# Fitting a nanobody to a helix and strand of a Rhizobium protein

A glycine sits in one helix of this target, a putative quinol monooxygenase from an unclassified Rhizobium. With no side chain in the way, it leaves room for a binder to come right up to the backbone, and a loop of the starting nanobody (VHH) did just that.

Target sequence: MLMVTGTVRLMDGDATAFAADLDSLASAARGRPGNLFFSAEVHDGDVAGFCVVELWRDQPSLSGHLAARDTADFIKRWGEKMIADIRKYDVVNERMLIDRQD

Starting nanobody: QVQLQESGGGLVQAGESLRLSCAASGGTSSLTAMGWFRQAPGKEREFVASIIIDIGVTYAMDFVKGRFTISRDNSKNTLYLQMNSLKPEDTAVYYCAAQPRFRLGLNASIYDYWGQGTQVTVSS

Here is the predicted structure of the unmutated complex.
Amino acid sequence: MLMVTGTVRLMDGDATAFAADLDSLASAARGRPGNLFFSAEVHDGDVAGFCVVELWRDQPSLSGHLAARDTADFIKRWGEKMIADIRKYDVVNERMLIDRQD
Amino acid sequence: QVQLQESGGGLVQAGESLRLSCAASGGTSSLTAMGWFRQAPGKEREFVASIIIDIGVTYAMDFVKGRFTISRDNSKNTLYLQMNSLKPEDTAVYYCAAQPRFRLGLNASIYDYWGQGTQVTVSS
């Protein structure tokens, strides 16, 4: 299971259009095979900056998302105007926030 | 320290093909992505195409889509740009670039390693 998290910031251009396109990509990603979670939310006080959190079943699922046409179109439109610092983590042992013994 | 060396540039006529090569050496096992940029006289350096090394996913700009193909030989640590149906407006210095830590984007600033460039000149 893979967690992908980090930040994306638009350095130049229409921040409203960027946010709308990112929201559309997030919605499409949630319907994609192997996506378990996808959130892209405005960073507090920064209309052009976003925190991204994604959870993917496996590497083929994440690679499929990165290769998808809508992802490529987003990168083509915004890629020269944005800076993304996003990292991938292998995650294991998912459990409830509070460990309870009953 | 990664070192990048481009080759395969030259003078060709419009409609002809060239294949650019970029040999990578020096710690190349840590690279996550490689790409091609170009700079025409009097213009800013612009993104052409890139590849994410481990998964083979590629990105390319529309102005070269269908004419240029990026590929990589993992065994030789060599990046290629196959350039078909060349036009005079493709005339530029072509640069190979590489990232040790992957950042998503097309901006030249996210690439840490650069070659010295190879000249491609397309005559009408």

Residues are numbered sequentially along each chain, without an antibody numbering scheme. Every structure and outcome here was computed from predictions of the binding interface, and none was measured.

In the starting nanobody's CDR3 loop, Leu106 made a backbone hydrogen bond to that glycine, Gly79, and joined Leu104 against target Ile75. In CDR2, Ile55 lay against target Gln59, Ser63 and Leu66, and Val57 touched target Ala67. Binder Tyr59 rested on target Ala72 and Ile75 while hydrogen bonding to the Leu66 backbone. From the nanobody framework, Asp62 formed a salt bridge with target Lys76.

Each mutant was made from the current lead and compared with it. All substitutions were in the nanobody.

## 1. Val57→Ile + Leu106→Phe

Val57→Ile + Leu106→Phe was disfavored by the calculation. Both substitutions enlarged a hydrophobic side chain, one beside target Ala67 and the other beside Ile75 and Gly79. The mutant could not be placed reliably on the target, so there were no new contacts to explain the result. The starting design remained the current lead.

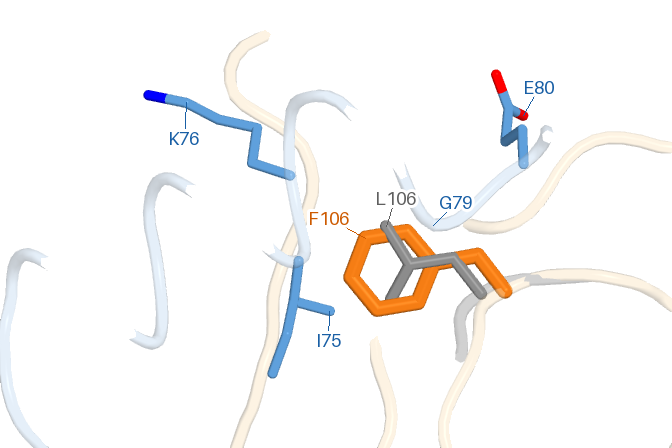
Leu106→Phe, with the old side chain in gray, the new one in orange, and target Ile75, Lys76, Gly79 and Glu80 in blue. Only one of the repeated predictions is pictured each time, with dashes for its possible hydrogen bonds; the text goes by what most predictions agree on, which may be fewer bonds.

## 2. Pro100→Glu + Leu106→Phe

The calculation favored Pro100→Glu + Leu106→Phe, which became the current lead. Phe106 kept leucine's packing and backbone hydrogen bond, and its broader ring also reached target Lys76 and Glu80. Position 100 had no stable contact with the target before or after.

Elsewhere in CDR3, Arg101 gained a salt bridge to target Asp85, and Arg103 settled against target Ile83 and Asp85, while CDR2 let go of Ser63 and Ala72. Wider coverage of the helix and neighboring strand may explain the gain, though neither substitution can be credited alone.

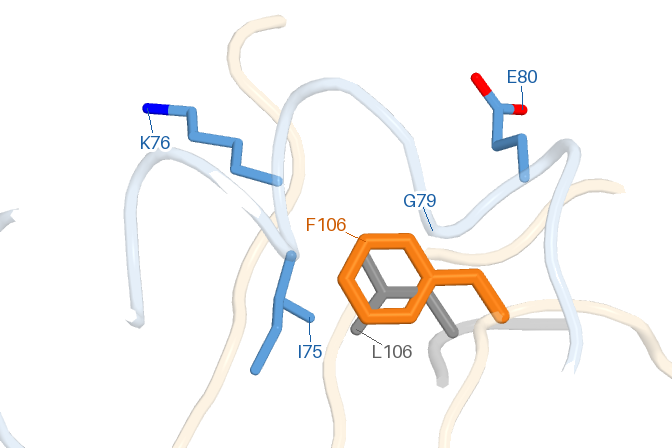
Leu106→Phe beside target Ile75, Lys76, Gly79 and Glu80.

## 3. Arg101→Glu

The charge reversal Arg101→Glu was disfavored. Arginine had paired with target Asp85 while sitting near the like charge of target Arg87. Glutamate gave up that salt bridge and only grazed Arg87, and binder Arg103 lost its packing on the strand. Pairing with Asp85 apparently mattered more than relieving the repulsion.

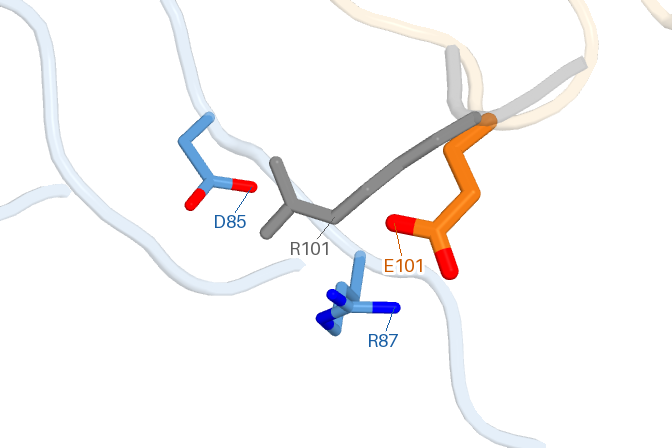
Arg101→Glu with target Asp85 and Arg87.

## 4. Ile55→Gln

Ile55→Gln, in CDR2, was disfavored by the calculation. Isoleucine had rested on target Leu66, whereas the polar glutamine found no lasting partner. Binder Arg101 and Phe102 picked up contacts with target Arg87, but these seemingly did not offset the lost hydrophobic packing and the loss of contact between binder Phe106 and target Lys76.

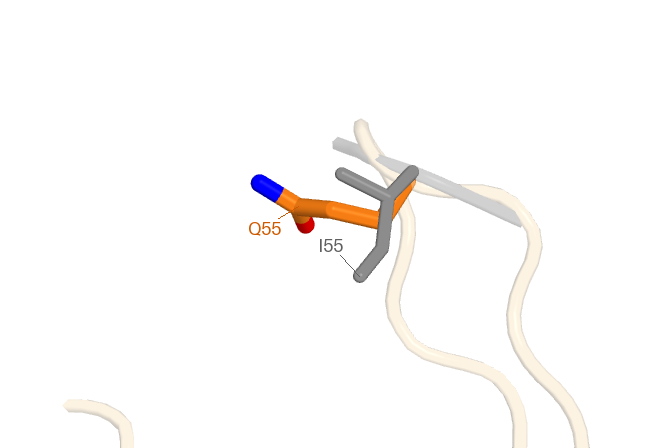
Ile55→Gln, with the old binder laid onto the new pose and no target residue close enough to draw.

## 5. Arg103→Lys

Arg103→Lys was favored and was carried into the current lead. Lysine kept the positive charge and lay against target Ile83 and Asp85, as arginine had. The gains were next door in CDR3, where Arg101 now packed against target Arg87 and Phe102 made a backbone hydrogen bond to it. The slimmer lysine may have let the loop lie more closely along the strand.

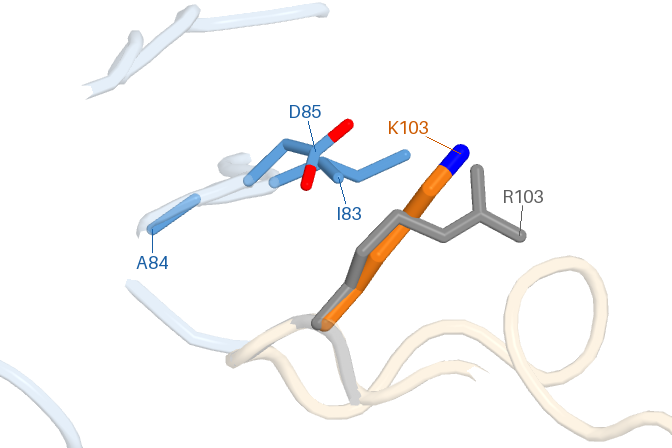
Arg103→Lys alongside target Ile83, Ala84 and Asp85.

## 6. Lys103→Pro + Ile110→Leu

The calculation strongly disfavored Lys103→Pro + Ile110→Leu. Both original residues had touched target Ile83, and the mutant had no dependable binding geometry. Proline removes a charge and restricts the backbone, while leucine moves the side chain's branch point. Either could have disturbed the fit.

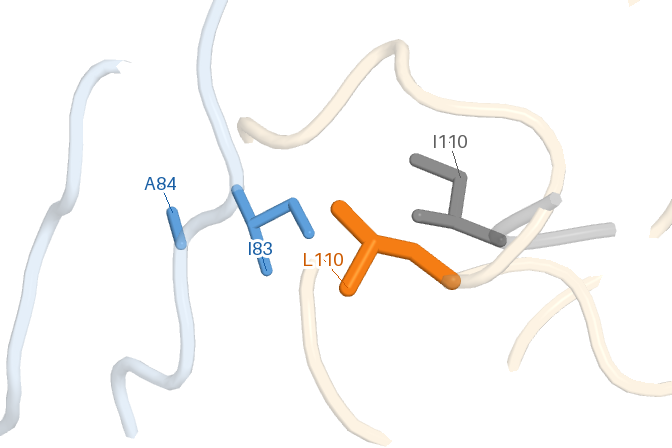
Ile110→Leu near target Ile83 and Ala84.

## 7. Val57→Met

Val57→Met was disfavored. The compact valine had touched target Ala67, but the longer, more flexible methionine made no consistent contact. The binder also lost a salt bridge from its Asp54 to target Lys88, along with the packing of Ile55 on target Leu66 and Phe106 on target Ile75, which suggests a shift extending beyond CDR2.

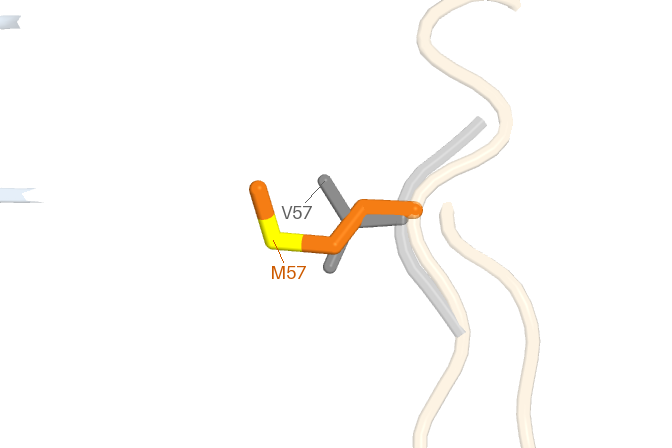
Val57→Met, with the old binder superimposed on the new pose and no target residue within drawing range.

## 8. Lys103→Arg + Ser109→Lys

Together, Lys103→Arg + Ser109→Lys were disfavored. Arg103 still touched target Ile83 and Asp85, but Arg101's packing and Phe102's hydrogen bond to target Arg87 disappeared, reversing the gains of mutant 5. Ser109 had only brushed target Ile83, and lysine there engaged nothing steadily. The return to arginine could be enough to explain the result.

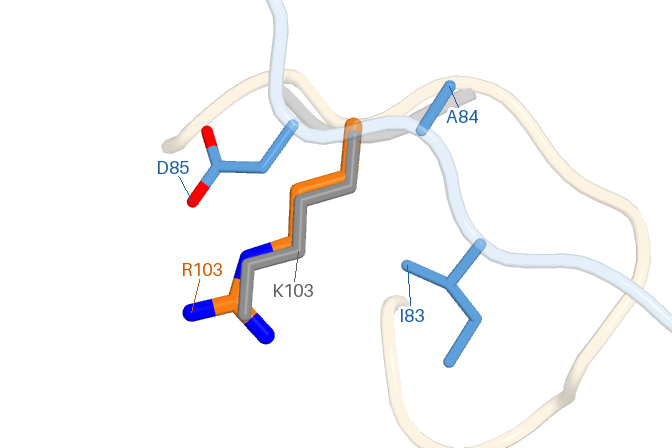
Lys103→Arg against target Ile83, Ala84 and Asp85.

## 9. Tyr59→Leu + Lys103→His

Tyr59→Leu + Lys103→His was heavily disfavored, and no trustworthy pose emerged. Leucine removed the aromatic ring that had rested on target Ile75. Histidine put a shorter, mostly neutral side chain where lysine had met target Ile83 and Asp85. With both the helix and strand contacts altered, the cost could not be assigned to either one.

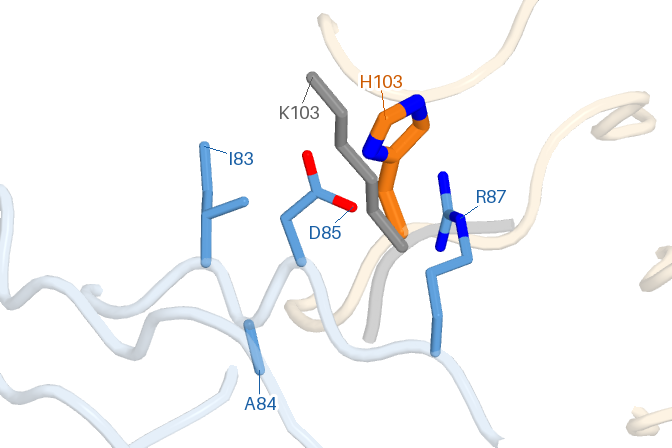
Lys103→His, with the mutant laid onto the earlier design's pose beside target Ile83, Ala84, Asp85 and Arg87.

## 10. Ile110→Thr

On its own, Ile110→Thr was strongly disfavored by the calculation. This CDR3 isoleucine had packed against target Ile83, and with threonine the nanobody's placement became uncertain. Threonine keeps the branched shape but is smaller and polar, so the contact probably depended on hydrophobic bulk.

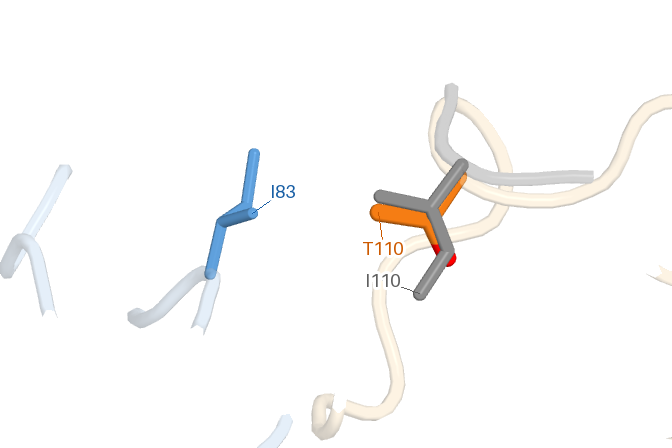
Ile110→Thr next to target Ile83.

## 11. Ile55→Asn + Leu104→Asn

Ile55→Asn + Leu104→Asn was disfavored by a wide margin. Ile55 had touched target Leu66, while Leu104 had linked helix and strand, packing on target Ile75 and hydrogen bonding backbone to backbone with target Ala84. The mutant gave no convincing complex. Asparagine could in principle keep that backbone bond, so the loss of nonpolar surface at one or both positions is a likelier cause.

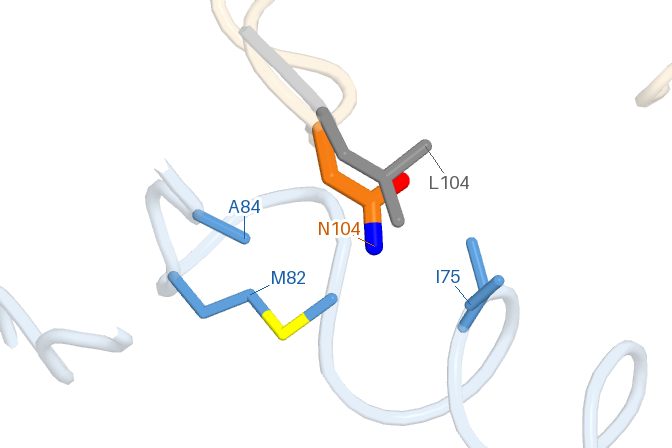
Leu104→Asn, with the mutant overlaid on the earlier design's pose near target Ile75, Met82 and Ala84.

## 12. Lys103→Arg + Asn107→Ala

The calculation disfavored Lys103→Arg + Asn107→Ala. Alanine only skimmed target Gly79 and Glu80, as asparagine had. Arg103 touched target Ile83 but not Asp85, and the neighboring packing and hydrogen bond at target Arg87 were lost again. CDR2 gained contacts with target Ser63 and Leu66, which apparently did not make up for those lost along the strand.

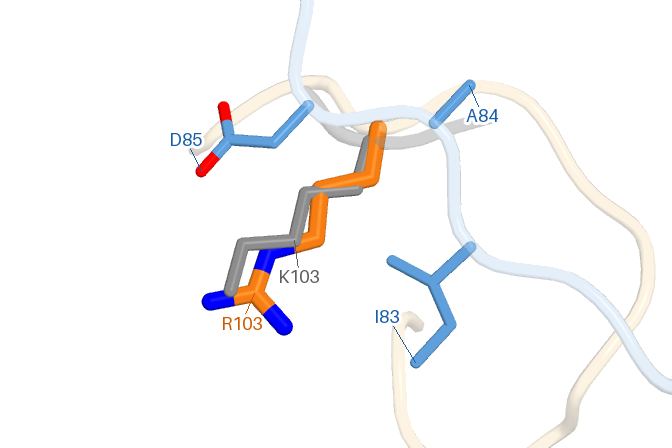
Lys103→Arg with target Ile83, Ala84 and Asp85.

## 13. Ile110→Asn

Ile110→Asn was strongly disfavored. Asparagine did not hold the contact with target Ile83. The packing and hydrogen bond at target Arg87 went too, as did the contact between binder Met61 and target Glu80, although CDR2 gained some contacts. Together with the threonine result, this suggests that Ile83 needs a nonpolar partner here.

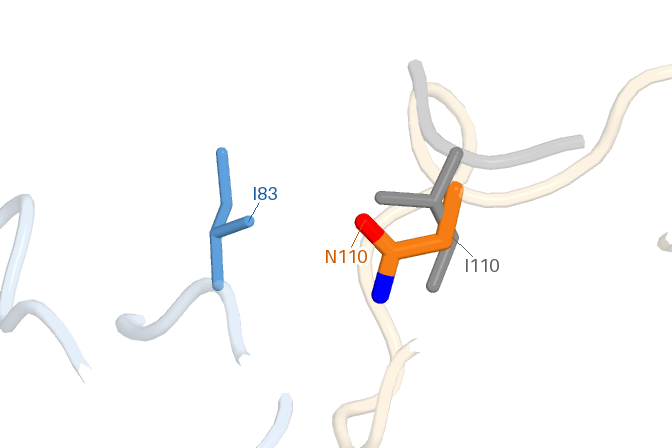
Ile110→Asn beside target Ile83.

## 14. Tyr59→Val + Lys103→Asp

The calculation heavily disfavored Tyr59→Val + Lys103→Asp and could not settle on a pose. Valine has much less reach than the tyrosine that had met target Ile75. Aspartate would bring a negative charge close to target Asp85, where lysine had offered a positive one. Both are plausible liabilities, but neither was tested alone.

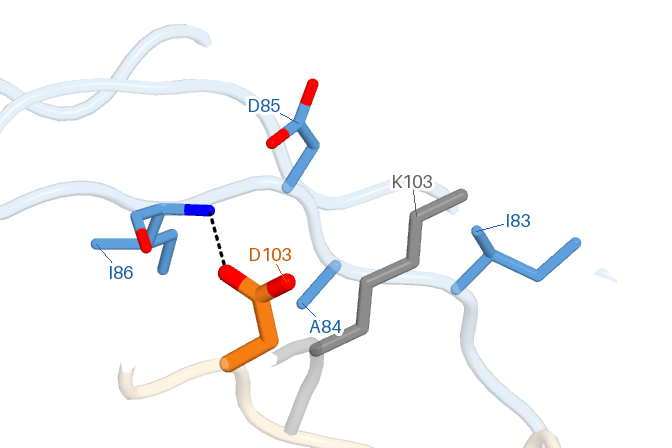
Lys103→Asp alongside target Ile83, Ala84, Asp85 and Ile86.

## 15. Ile55→Asp + Lys103→Arg

Ile55→Asp + Lys103→Arg was sharply disfavored, leaving no reliable interface to inspect. Arginine at 103 had allowed a defined pose in other designs, so suspicion falls on the aspartate or on the combination. A carboxylate is costly to strip of water and would be a poor match for target Leu66, which Ile55 had touched.

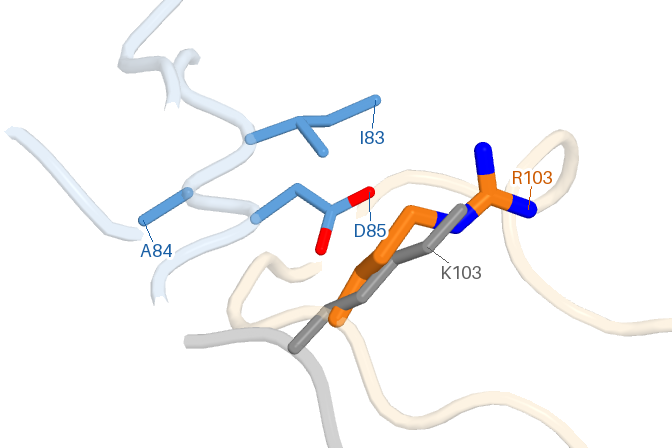
Lys103→Arg near target Ile83, Ala84 and Asp85.

## 16. Val57→Ile + Asn107→Pro

Val57→Ile + Asn107→Pro was favored by the calculation, and both substitutions entered the current lead. Where asparagine had lightly brushed target Gly79 and Glu80, proline packed against Glu80 and Ile83. Its ring supplies nonpolar surface and may also have steadied CDR3.

CDR2, meanwhile, gave up contacts. Ile57 did not keep valine's hold on target Ala67, Ile55 left target Leu66, and Asp54 lost its salt bridge to target Lys88. That pattern hints at proline as the source of the gain, but no mutant isolated it.

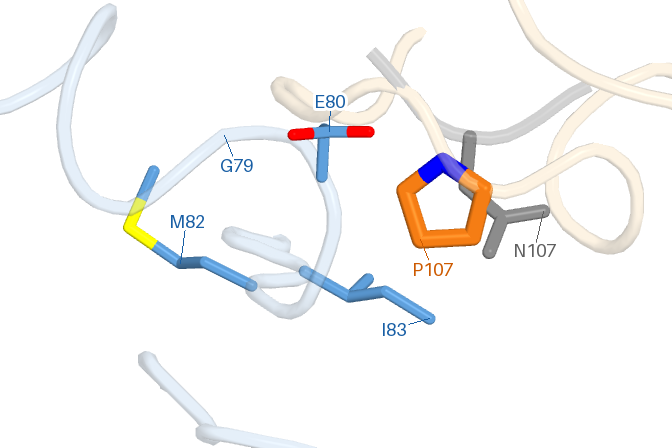
Asn107→Pro with target Gly79, Glu80, Met82 and Ile83.

## 17. Tyr59→Ser + Pro107→Ala

Tyr59→Ser + Pro107→Ala was strongly disfavored, with no well-defined placement on the target. Serine removed the ring that had met target Ile75, and alanine removed the one against target Glu80 and Ile83. Reduced packing and a more flexible CDR3 could both have contributed.

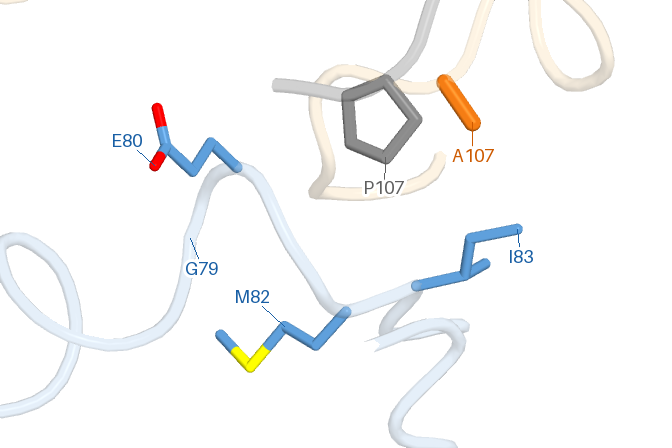
Pro107→Ala beside target Gly79, Glu80, Met82 and Ile83.

## 18. Tyr59→Trp + Pro107→Asn

The calculation disfavored Tyr59→Trp + Pro107→Asn by a large margin, and the arrangement of the complex was unresolved. Returning to asparagine presumably gave up proline's packing on target Glu80 and Ile83, yet earlier leads had held a pose with Asn107. The bulkier tryptophan may therefore have fitted poorly near target Ile75, at least in this combination.

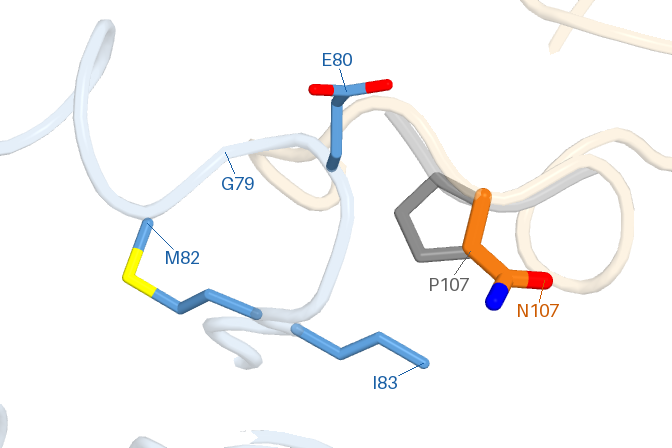
Pro107→Asn, with the mutant laid onto the earlier design's pose by target Gly79, Glu80, Met82 and Ile83.

## 19. Gly105→Thr

Gly105→Thr was strongly disfavored. This CDR3 glycine had made only glancing contact with target Gly79 and Met82, yet replacing it left no credible pose. It sat between Leu104 and Phe106, both hydrogen bonded to the target's backbone. A branched side chain may have crowded that close approach or prevented a bend that glycine adopts easily.

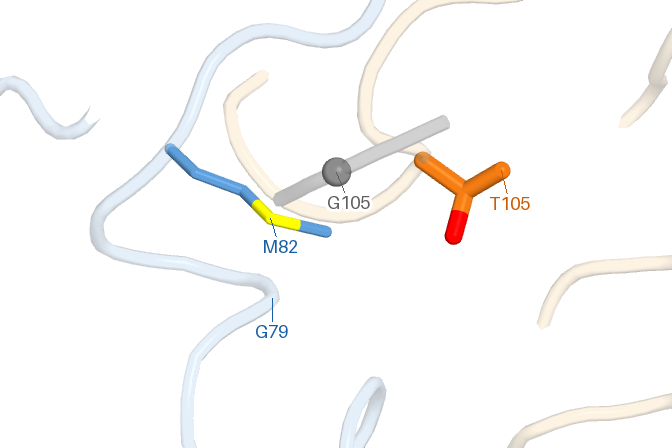
Gly105→Thr near target Gly79 and Met82.

## The resulting design

The best design overall was mutant 16, carrying Val57→Ile + Pro100→Glu + Arg103→Lys + Leu106→Phe + Asn107→Pro. The calculation strongly favored it over the start, although its predicted interface was only moderately confident. It included both substitutions that had been disfavored together in mutant 1, a sign that their effect depended on the surrounding sequence.

Final nanobody: QVQLQESGGGLVQAGESLRLSCAASGGTSSLTAMGWFRQAPGKEREFVASIIIDIGITYAMDFVKGRFTISRDNSKNTLYLQMNSLKPEDTAVYYCAAQERFKLGFPASIYDYWGQGTQVTVSS

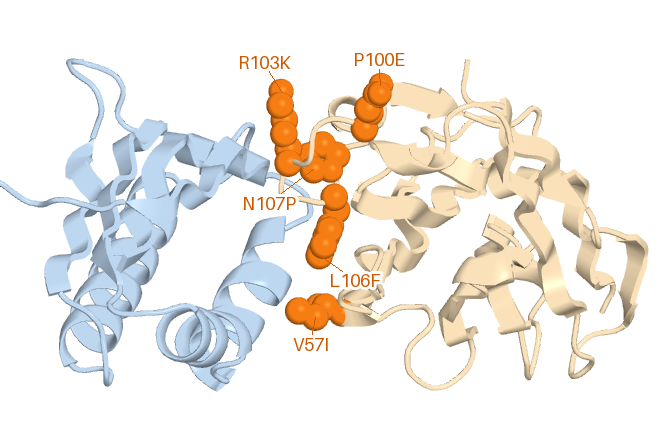
The whole final complex, with the target in pale blue, the binder in pale orange and the side chains that differ from the start as orange spheres.

## What this target wants from a binder

The predictions favored a CDR3 that spanned the target's helix at Ile75 and Gly79 and its strand from Ile83 to Arg87, with backbone hydrogen bonds from binder positions 102, 104 and 106. Hydrophobic packing surrounded those bonds. Binder Tyr59, Leu104 and Phe106 gathered on target Ile75, Pro107 and Ile110 covered target Ile83, and framework Met61 rested on target Glu80. Near target Asp85, the preference was for positive side chains, with arginine at binder position 101 and lysine ahead of arginine at 103.

The clearest things to avoid, each disfavored as a single substitution in the binder, were a small polar residue at 110, threonine in place of Gly105, glutamate at 101, glutamine at 55 and methionine at 57. Every mutant that replaced Tyr59 or Leu104 was also strongly disfavored, though always alongside another change. Overall, the predictions favored keeping the target's Ile75 and Ile83 covered with nonpolar surface, meeting its Asp85 with positive charge, and leaving a glycine where the binder's loop runs close to the target's backbone.